Student: How can a nanobody cover the exposed hydrophobic side chains of a β-sheet while satisfying the polar groups beside them? That is the problem at this site on a DUF3055 domain-containing protein from Nosocomiicoccus.

Target: MLKHYLYDDNETPNARYVGFAGDFGRYDLAIIQTSKFFGKSLVLNMQNNTFSIVGTDDLNEPGYIAHALQFSDDQADEVIEFLKDIISPGWFMDY

Starting nanobody: QVQLQESGGGLVQPGGSLRLSCSASGSISNILLMGWYRQALGKQRELVANIGPPGLAYYIDSVKGRFTISRDNAKNMVYLQMNSLKPEDTAVYFCNAVKLLLDDEPSVYQYWGQGTQVTVSS

Computed backbone of the complex, before any changes:
Amino acid sequence: MLKHYLYDDNETPNARYVGFAGDFGRYDLAIIQTSKFFGKSLVLNMQNNTFSIVGTDDLNEPGYIAHALQFSDDQADEVIEFLKDIISPGWFMDY
Amino acid sequence: QVQLQESGGGLVQPGGSLRLSCSASGSISNILLMGWYRQALGKQRELVANIGPPGLAYYIDSVKGRFTISRDNAKNMVYLQMNSLKPEDTAVYFCNAVKLLLDDEPSVYQYWGQGTQVTVSS
């Protein structure tokens, strides 16, 4: 069957699934990068299916990670420290 | 749209086993997670287990060591092996899929099956 597409820009996202433990709990995250996030990453909390598209500014926004991913403030601090080591525009955007 | 179809529920005695299956069909690209939730009568739906494509799994404490989630990526199937079942495990079990939508406003959407009843009684 002939279909009339002008463009069909399908992209497979780069997905990284990580588990780690801190002083305030265990964390299970999916971290997804695609060019459509424009330098940000999608962070999915596997423990409750909450998510946020996160850039470096969002990591510095007070209360944002705790609210978006349903962590306590102490848990969010541990997740933010981890994400600062992972979320770097250069290495997720390296084609 | 993602279509999810569960099977394998039923009536079982305490200490018994059941294996739940969920097939995903339709627009199944970019599924980030699949998992199982359950809802007992009069309670809120709760996560039981999640699994990502590389096989990393999360379980709630009450099922650890008794339940095992697995997935077959080639068949778009997810399974929940439930061993040492207790009356407290009685619930409707729902398959769940978390899909990434890549459009002008990238987002995440959740899809649900119709549910399968698991009843553990003597």
């Amino acid at each position: 069957m002939l279909k009339h597409y002008l463009y069909d820009d399908n992209e497979t996202p780069n997905a990284r699934y990580v588990g780690f433990a801190g002083d305030f709990g265990r964390y299970d995250l999916a971290i997804i990068q695609t060019s459509k996030f424009f330098g940000k990453s999608l962070v999915l909390n596997m423990q409750n299916n909450t998510f946020s598209i996160v850039g470096t500014d969002d990591l510095n926004e007070p209360g944002y990670i705790a609210h978006a991913l349903q962590f306590s403030d102490d848990q969010a601090d541990e997740v933010i420290e981890f994400l600062k080591d992972i979320i770097s525009p250069g290495w997720f955007m390296d084609y | 749209q993602v279509q999810l179809q569960e099977s394998g529920g039923g009536l079982v005695q305490p200490g018994g086993s059941l294996r739940l299956s969920c097939s995903a069909s339709g627009s199944i690209s970019n599924i980030l997670l699949m998992g199982w939730y359950r809802q007992a009568l009069g309670k809120q739906r709760e996560l039981v287990a999640n699994i990502g494509p590389p096989g990393l799994a999360y379980y709630i404490d009450s099922v650890k060591g008794r339940f095992t989630i697995s997935r077959d990526n080639a068949k778009n199937m997810v399974y929940l092996q439930m061993n040492s079942l207790k009356p407290e495990d009685t619930a409707v079990y729902f398959c769940n899929a978390v899909k990434l939508l890549l459009d002008d406003e990238p987002s995440v959407y959740q899809y649900w099956g119709q549910g399968t009843q698991v009843t553990v009684s003597s």

Tutor: Structures and binding effects here are computed predictions, with nothing measured. Numbering is sequential along each chain, not by an antibody scheme. Initially, the binder's CDR1 and CDR3 loops cover hydrophobic surface, CDR2 lies against target Tyr17, and binder Tyr37, Asn50, Asn96 and Gln110 hydrogen-bond to target Asn49. Each trial is compared with the reference, the best design so far.

Student: Would P53E and Y58I, both in CDR2, leave the nanobody binding any differently from the starting design?

Tutor: Yes, more strongly, by prediction, so this becomes the reference. Glu53 touches target Tyr17 as proline did. Ile58 keeps the tyrosine's contacts with target Asp28 and Gln47 and adds Met46, a plausible partner for an aliphatic side chain. This trial alone cannot apportion the credit.

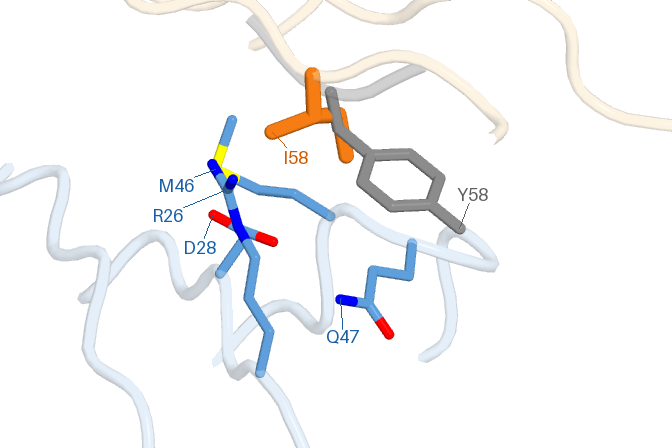
Y58I with the old side chain gray, the new one orange, and target Arg26, Asp28, Met46 and Gln47 blue. Throughout, dashed lines are the polar contacts of just the one model drawn; only those that persist from model to model count as bonds in the text.

Student: Do L100I and D103G in CDR3 impair binding?

Tutor: Yes, predicted binding is impaired, and the reference stays. Leu100 touches target Pro13 and Ile32, whereas isoleucine, branching nearer the backbone, keeps only Ile32. Gly103 loses the aspartate's backbone hydrogen bond to target Lys36 and may loosen the loop. Either mutation could be responsible.

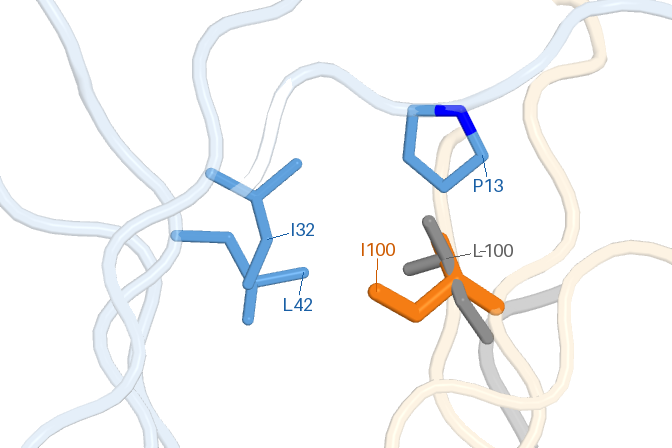
L100I beside target Pro13, Ile32 and Leu42.

Student: Could you help me understand how N50Y and G52L in CDR2, with Q110N in CDR3, affect recognition?

Tutor: Modelled recognition suffers, so none is kept. Tyr50 and Asn110 still hydrogen-bond to target Asn49, but Asn50's bond to the target Met46 backbone disappears. Leu52 leans on target Tyr17, which glycine only grazed. The pose shifts, perhaps to accommodate the added bulk, and binder Leu32 loses its backbone hydrogen bond to that tyrosine.

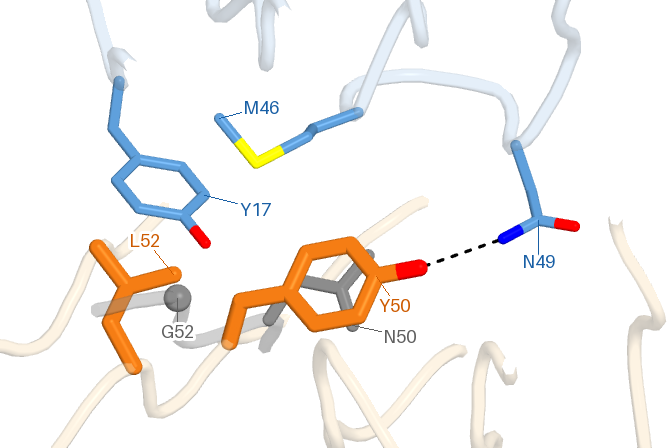
N50Y and G52L beside target Tyr17, Met46 and Asn49.

Student: Would N30L in CDR1 and S107W in CDR3 make it bind differently from the reference?

Tutor: No, essentially no differently in the prediction, and the reference stands. Leu30 rests against target Pro13 as asparagine did. Ser107 touches target Phe51, but tryptophan finds no consistent partner, so its large ring apparently adds nothing useful.

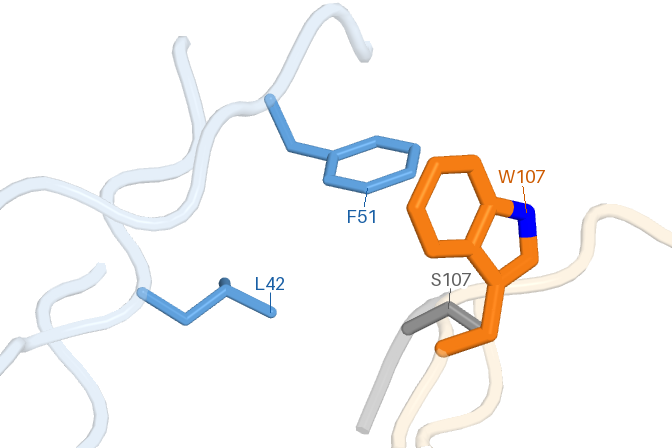
S107W with target Leu42 and Phe51.

Student: Does combining L32A in CDR1 with L100I and P106F in CDR3 impair binding?

Tutor: Yes, predicted binding is severely impaired, and all are discarded. In the reference, Leu32 meets target Ile32 and Leu44, Leu100 meets target Pro13 and Ile32, and Pro106 meets target Phe37. The variant cannot be placed reliably, so its contacts are unknown. Alanine may leave the hydrophobic patch poorly covered, but no mutation is isolated.

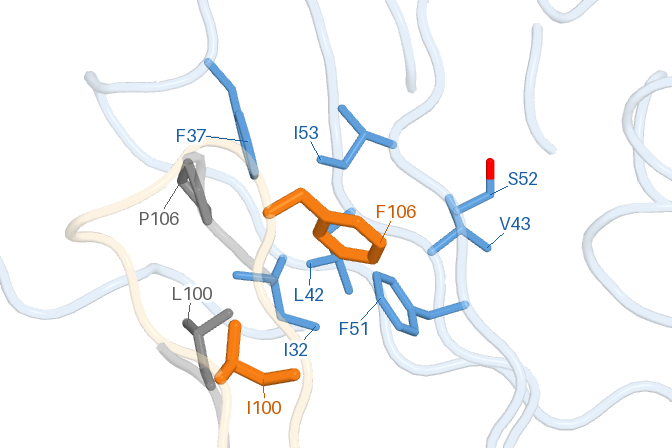
P106F and L100I laid onto the reference pose, near target Ile32, Phe37, Leu42, Phe51 and Ile53.

Student: What does the CDR2 reversion E53P do to recognition?

Tutor: Predicted recognition looks essentially the same, so Glu53 stays. Either residue touches target Tyr17, and the charge seems dispensable. Since this variant differs from the start only by Y58I, that mutation probably accounts for the first trial's gain.

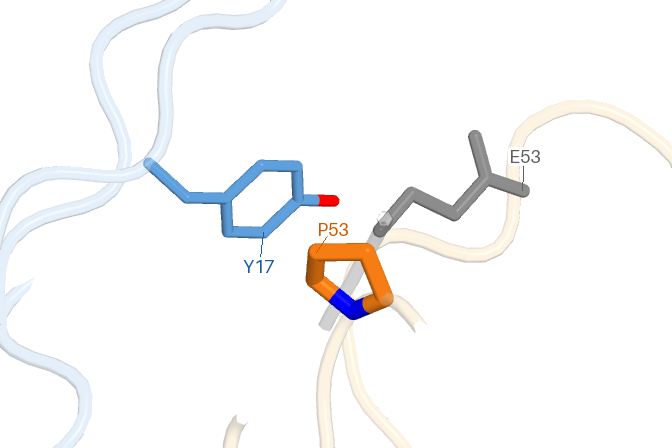
E53P beside target Tyr17.

Student: Would D103E in CDR3 leave it binding any differently?

Tutor: No, computed binding is about equal, and Asp103 stays. Glutamate keeps the charge but loses the backbone hydrogen bond to target Lys36, which it only brushes. That bond therefore seems unimportant, and unlikely by itself to explain the loss with L100I and D103G.

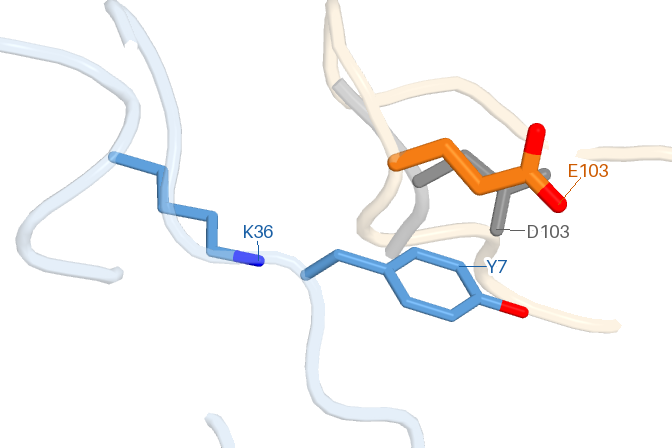
D103E with target Tyr7 and Lys36.

Student: Do N30I and L32Y in CDR1, with Q110H in CDR3, impair binding?

Tutor: Yes, greatly, by prediction, so the reference holds. No dependable binding arrangement emerges. The original residues contact the target at separate places: Asn30 at Pro13, Leu32 at Tyr17, Ile32 and Leu44, and Gln110 at Asn49. Tyrosine may be too large or polar for leucine's place, though histidine could also upset the hydrogen bonding.

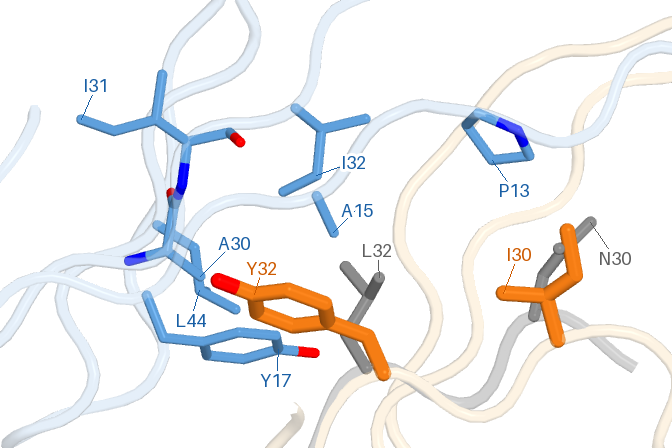
L32Y and N30I laid onto the reference pose, near target Pro13, Tyr17, Ile32 and Leu44.

Student: How is recognition affected when L32Y is paired with P106W instead?

Tutor: Modelled recognition suffers badly, and neither is kept. Large aromatics replace the leucine against target Ile32 and Leu44 and the proline against target Phe37, and again there is no trustworthy pose. The recurrence casts suspicion on L32Y, but tryptophan could crowd the interface too.

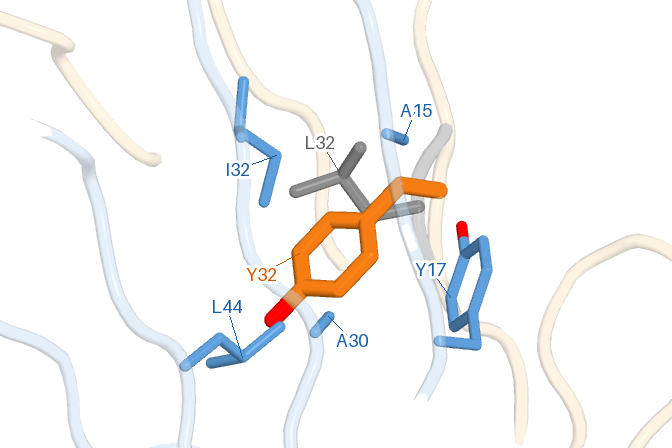
L32Y laid onto the reference pose, near target Ala15, Tyr17, Ala30, Ile32 and Leu44.

Student: Would N30D and L33I in CDR1, with P106K in CDR3, change how it binds?

Tutor: Yes, it is expected to bind far more weakly, and the reference remains. Asn30 had touched target Pro13, Leu33 target Leu44 and Met46, and Pro106 target Phe37. The new contacts are unresolved. Placing charges against nonpolar partners may cost hydration without repayment, and isoleucine's branching may fit poorly.

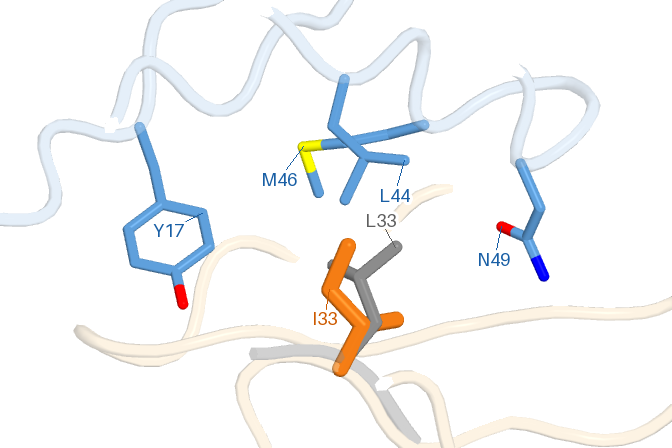
L33I laid onto the reference pose, near target Tyr17, Leu44, Met46 and Asn49.

Student: Do N30L, L56M and P106I, one in each CDR, impair binding?

Tutor: No, they improve predicted binding, and all enter the reference. Leu30 and Met56 keep their predecessors' respective target partners, Pro13 and Tyr17. Where proline reached only target Phe37, Ile106 also reaches Leu42 and Ile53. This broader hydrophobic coverage is the likeliest explanation, especially as N30L was neutral alongside S107W, but P106I is not tested alone.

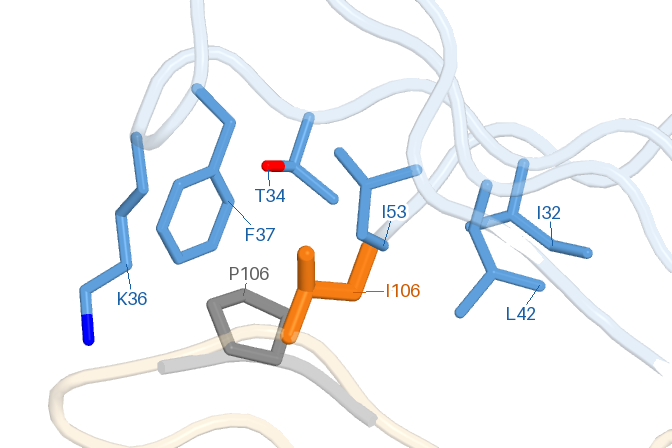
P106I among target Ile32, Phe37, Leu42 and Ile53.

Student: I wonder how V98K and I106R in CDR3 affect recognition.

Tutor: It suffers greatly in the prediction, so both are dropped. Val98 lies against target Asn49, and Ile106 against target Phe37, Leu42 and Ile53. The variant has no credible pose to inspect, but burying long, positively charged side chains without acidic partners would plausibly be costly.

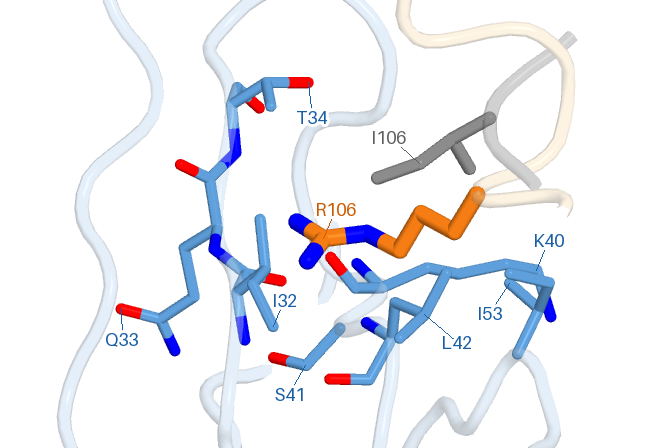
I106R laid onto the reference pose, near target Ile32, Thr34, Lys40, Leu42 and Ile53.

Student: Would G52A alone, in CDR2, leave it binding any differently?

Tutor: Yes, more strongly as modelled, and Ala52 joins the reference. Glycine scarcely reaches target Tyr17 and Met46, while alanine settles against Tyr17, as does binder Pro54. The methyl may fill a small gap or steady the loop. The gain comes despite losses: binder Leu32's backbone hydrogen bond and Glu53's contact with target Tyr17, and binder Leu33's contact with target Leu44.

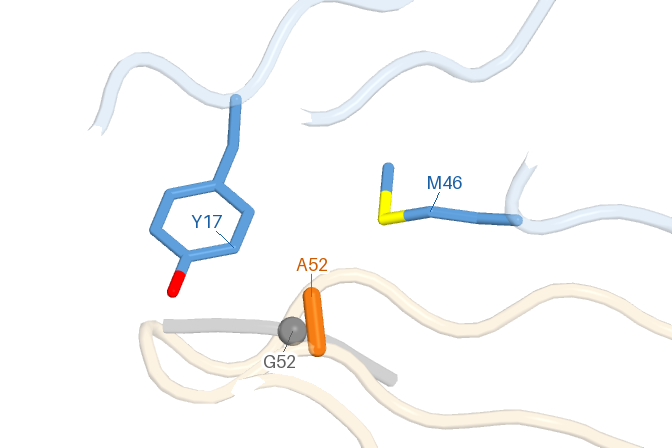
G52A beside target Tyr17 and Met46.

Student: Does L32F in CDR1, with L100V and V108L in CDR3, impair binding?

Tutor: Yes, computed binding falls sharply, and none is retained. Phe32 keeps target Ile32 and adds Pro13 and Ala15. The shorter Val100 loses target Pro13 and only skims Ile32 and Leu42, while Leu108 keeps target Leu42 and Phe51. Shortening Leu100 may open a gap, or the ring may fit awkwardly despite its extra neighbours.

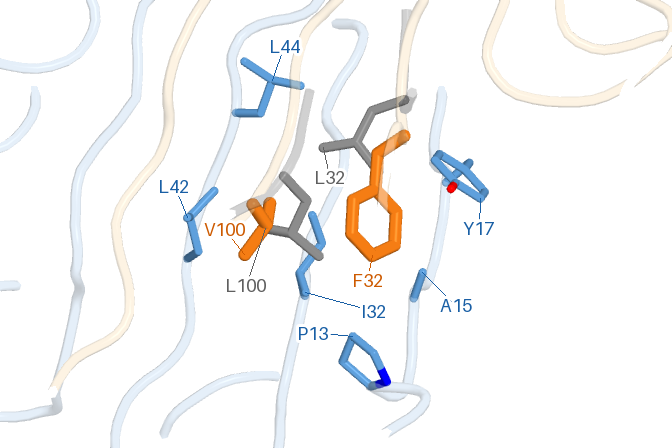
L32F and L100V near target Pro13, Ala15, Ile32 and Leu42.

Student: What happens to recognition with L30I, I58V and V108S, spread across the CDRs?

Tutor: Predicted recognition suffers heavily, leaving the reference unchanged. Ile30 loses leucine's steady contact with target Pro13, while Val58 retains target Asp28 and Met46. Small, polar Ser108 keeps target Phe51 but gives up Leu42. Binder Leu33 regains target Leu44, but binder Lys64 approaches the likewise positive target Arg26. Lost hydrophobic contact and repulsion could both contribute.

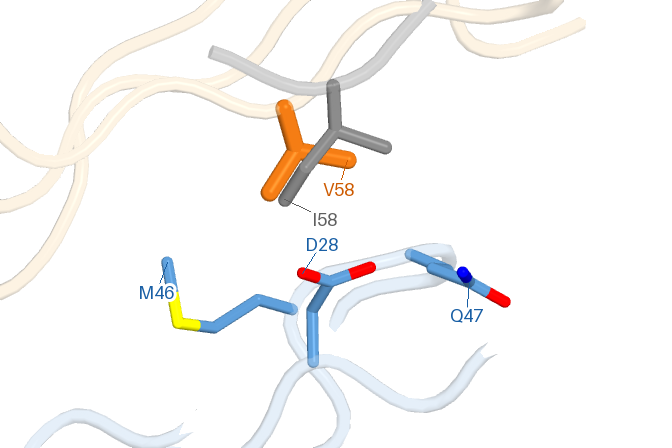
I58V beside target Asp28, Met46 and Gln47.

Student: Would L33E alone, in CDR1, make it bind differently?

Tutor: Yes, far more weakly by prediction, so Leu33 stays. Leucine sits against target Met46, whereas the glutamate variant has no reliable placement. Here the loss belongs to a single mutation, probably because a carboxylate is poorly tolerated against this nonpolar surface.

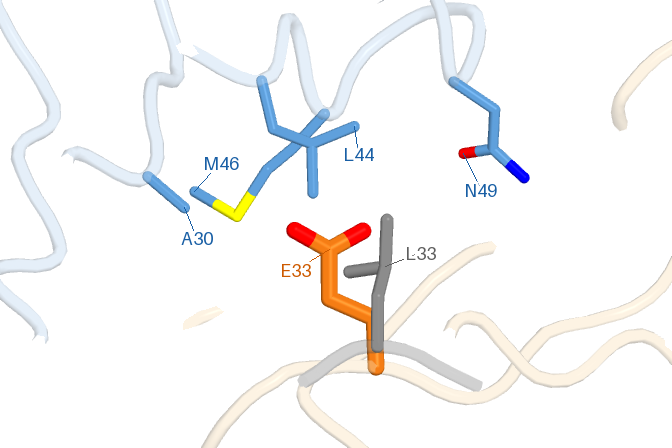
L33E laid onto the reference pose, near target Ala30, Leu44, Met46 and Asn49.

Student: Do V98I, D103E and Q110N, all in CDR3, impair binding?

Tutor: Yes, modelled binding is impaired, and they are set aside. Ile98 meets target Leu44 and Asn49 more fully than valine, and position 103 stays peripheral, grazing target Phe37. The shorter Asn110 loses glutamine's hydrogen bond to target Asn49. With D103E neutral earlier, reduced reach is a reasonable suspect, although Asn110 kept that bond in the earlier shifted pose and V98I is not cleared.

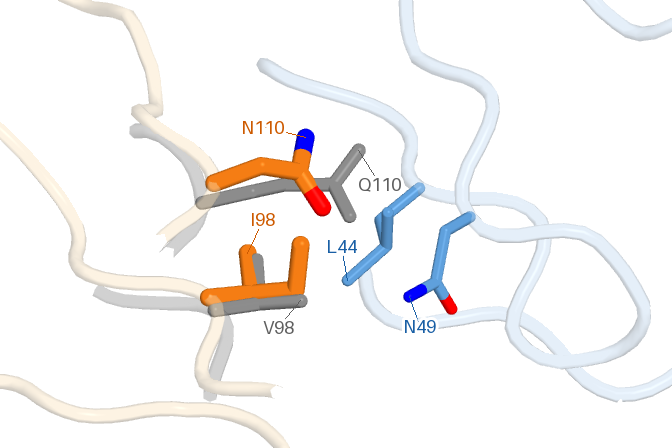
V98I and Q110N beside target Leu44 and Asn49.

Student: Which design is best overall?

Tutor: The one carrying N30L, G52A, P53E, L56M, Y58I and P106I, which is predicted to bind far better than the start, with a confidently modelled interface.

Final nanobody: QVQLQESGGGLVQPGGSLRLSCSASGSISLILLMGWYRQALGKQRELVANIAEPGMAIYIDSVKGRFTISRDNAKNMVYLQMNSLKPEDTAVYFCNAVKLLLDDEISVYQYWGQGTQVTVSS

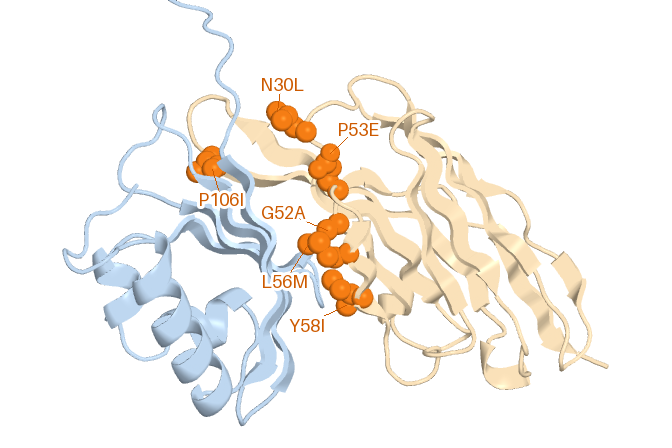
The final complex, with the target pale blue, the binder pale orange and side chains that differ from the start as orange spheres.

Student: So what does this target want from a binder?

Tutor: The predictions favor aliphatic side chains of the right shape over its hydrophobic face. Binder Leu30, Leu32, Leu100 and Leu102 together cover target Pro13, Ile32 and Phe37, while binder Ile106 and Val108 extend that cover to target Leu42, Phe51 and Ile53. Binder Leu33 and Ile58 meet target Met46, and a small Ala52 joins Pro54 and Met56 around target Tyr17. The individual evidence is clearest for Leu33, Ala52 and Ile58.

They also favor keeping binder Tyr37, Asn50, Asn96 and Gln110 as hydrogen-bond partners for target Asn49. Binder positions 53, 103 and 107 tolerate at least some change.

They argue against a negative charge at binder position 33. Less certainly, since those mutations came in combinations, they disfavor alanine or aromatics at 32, charges or aromatics at 106, lysine at 98, bulky residues at 50 and 52, β-branched residues at 30 and 100, and shorter side chains at 108 and 110.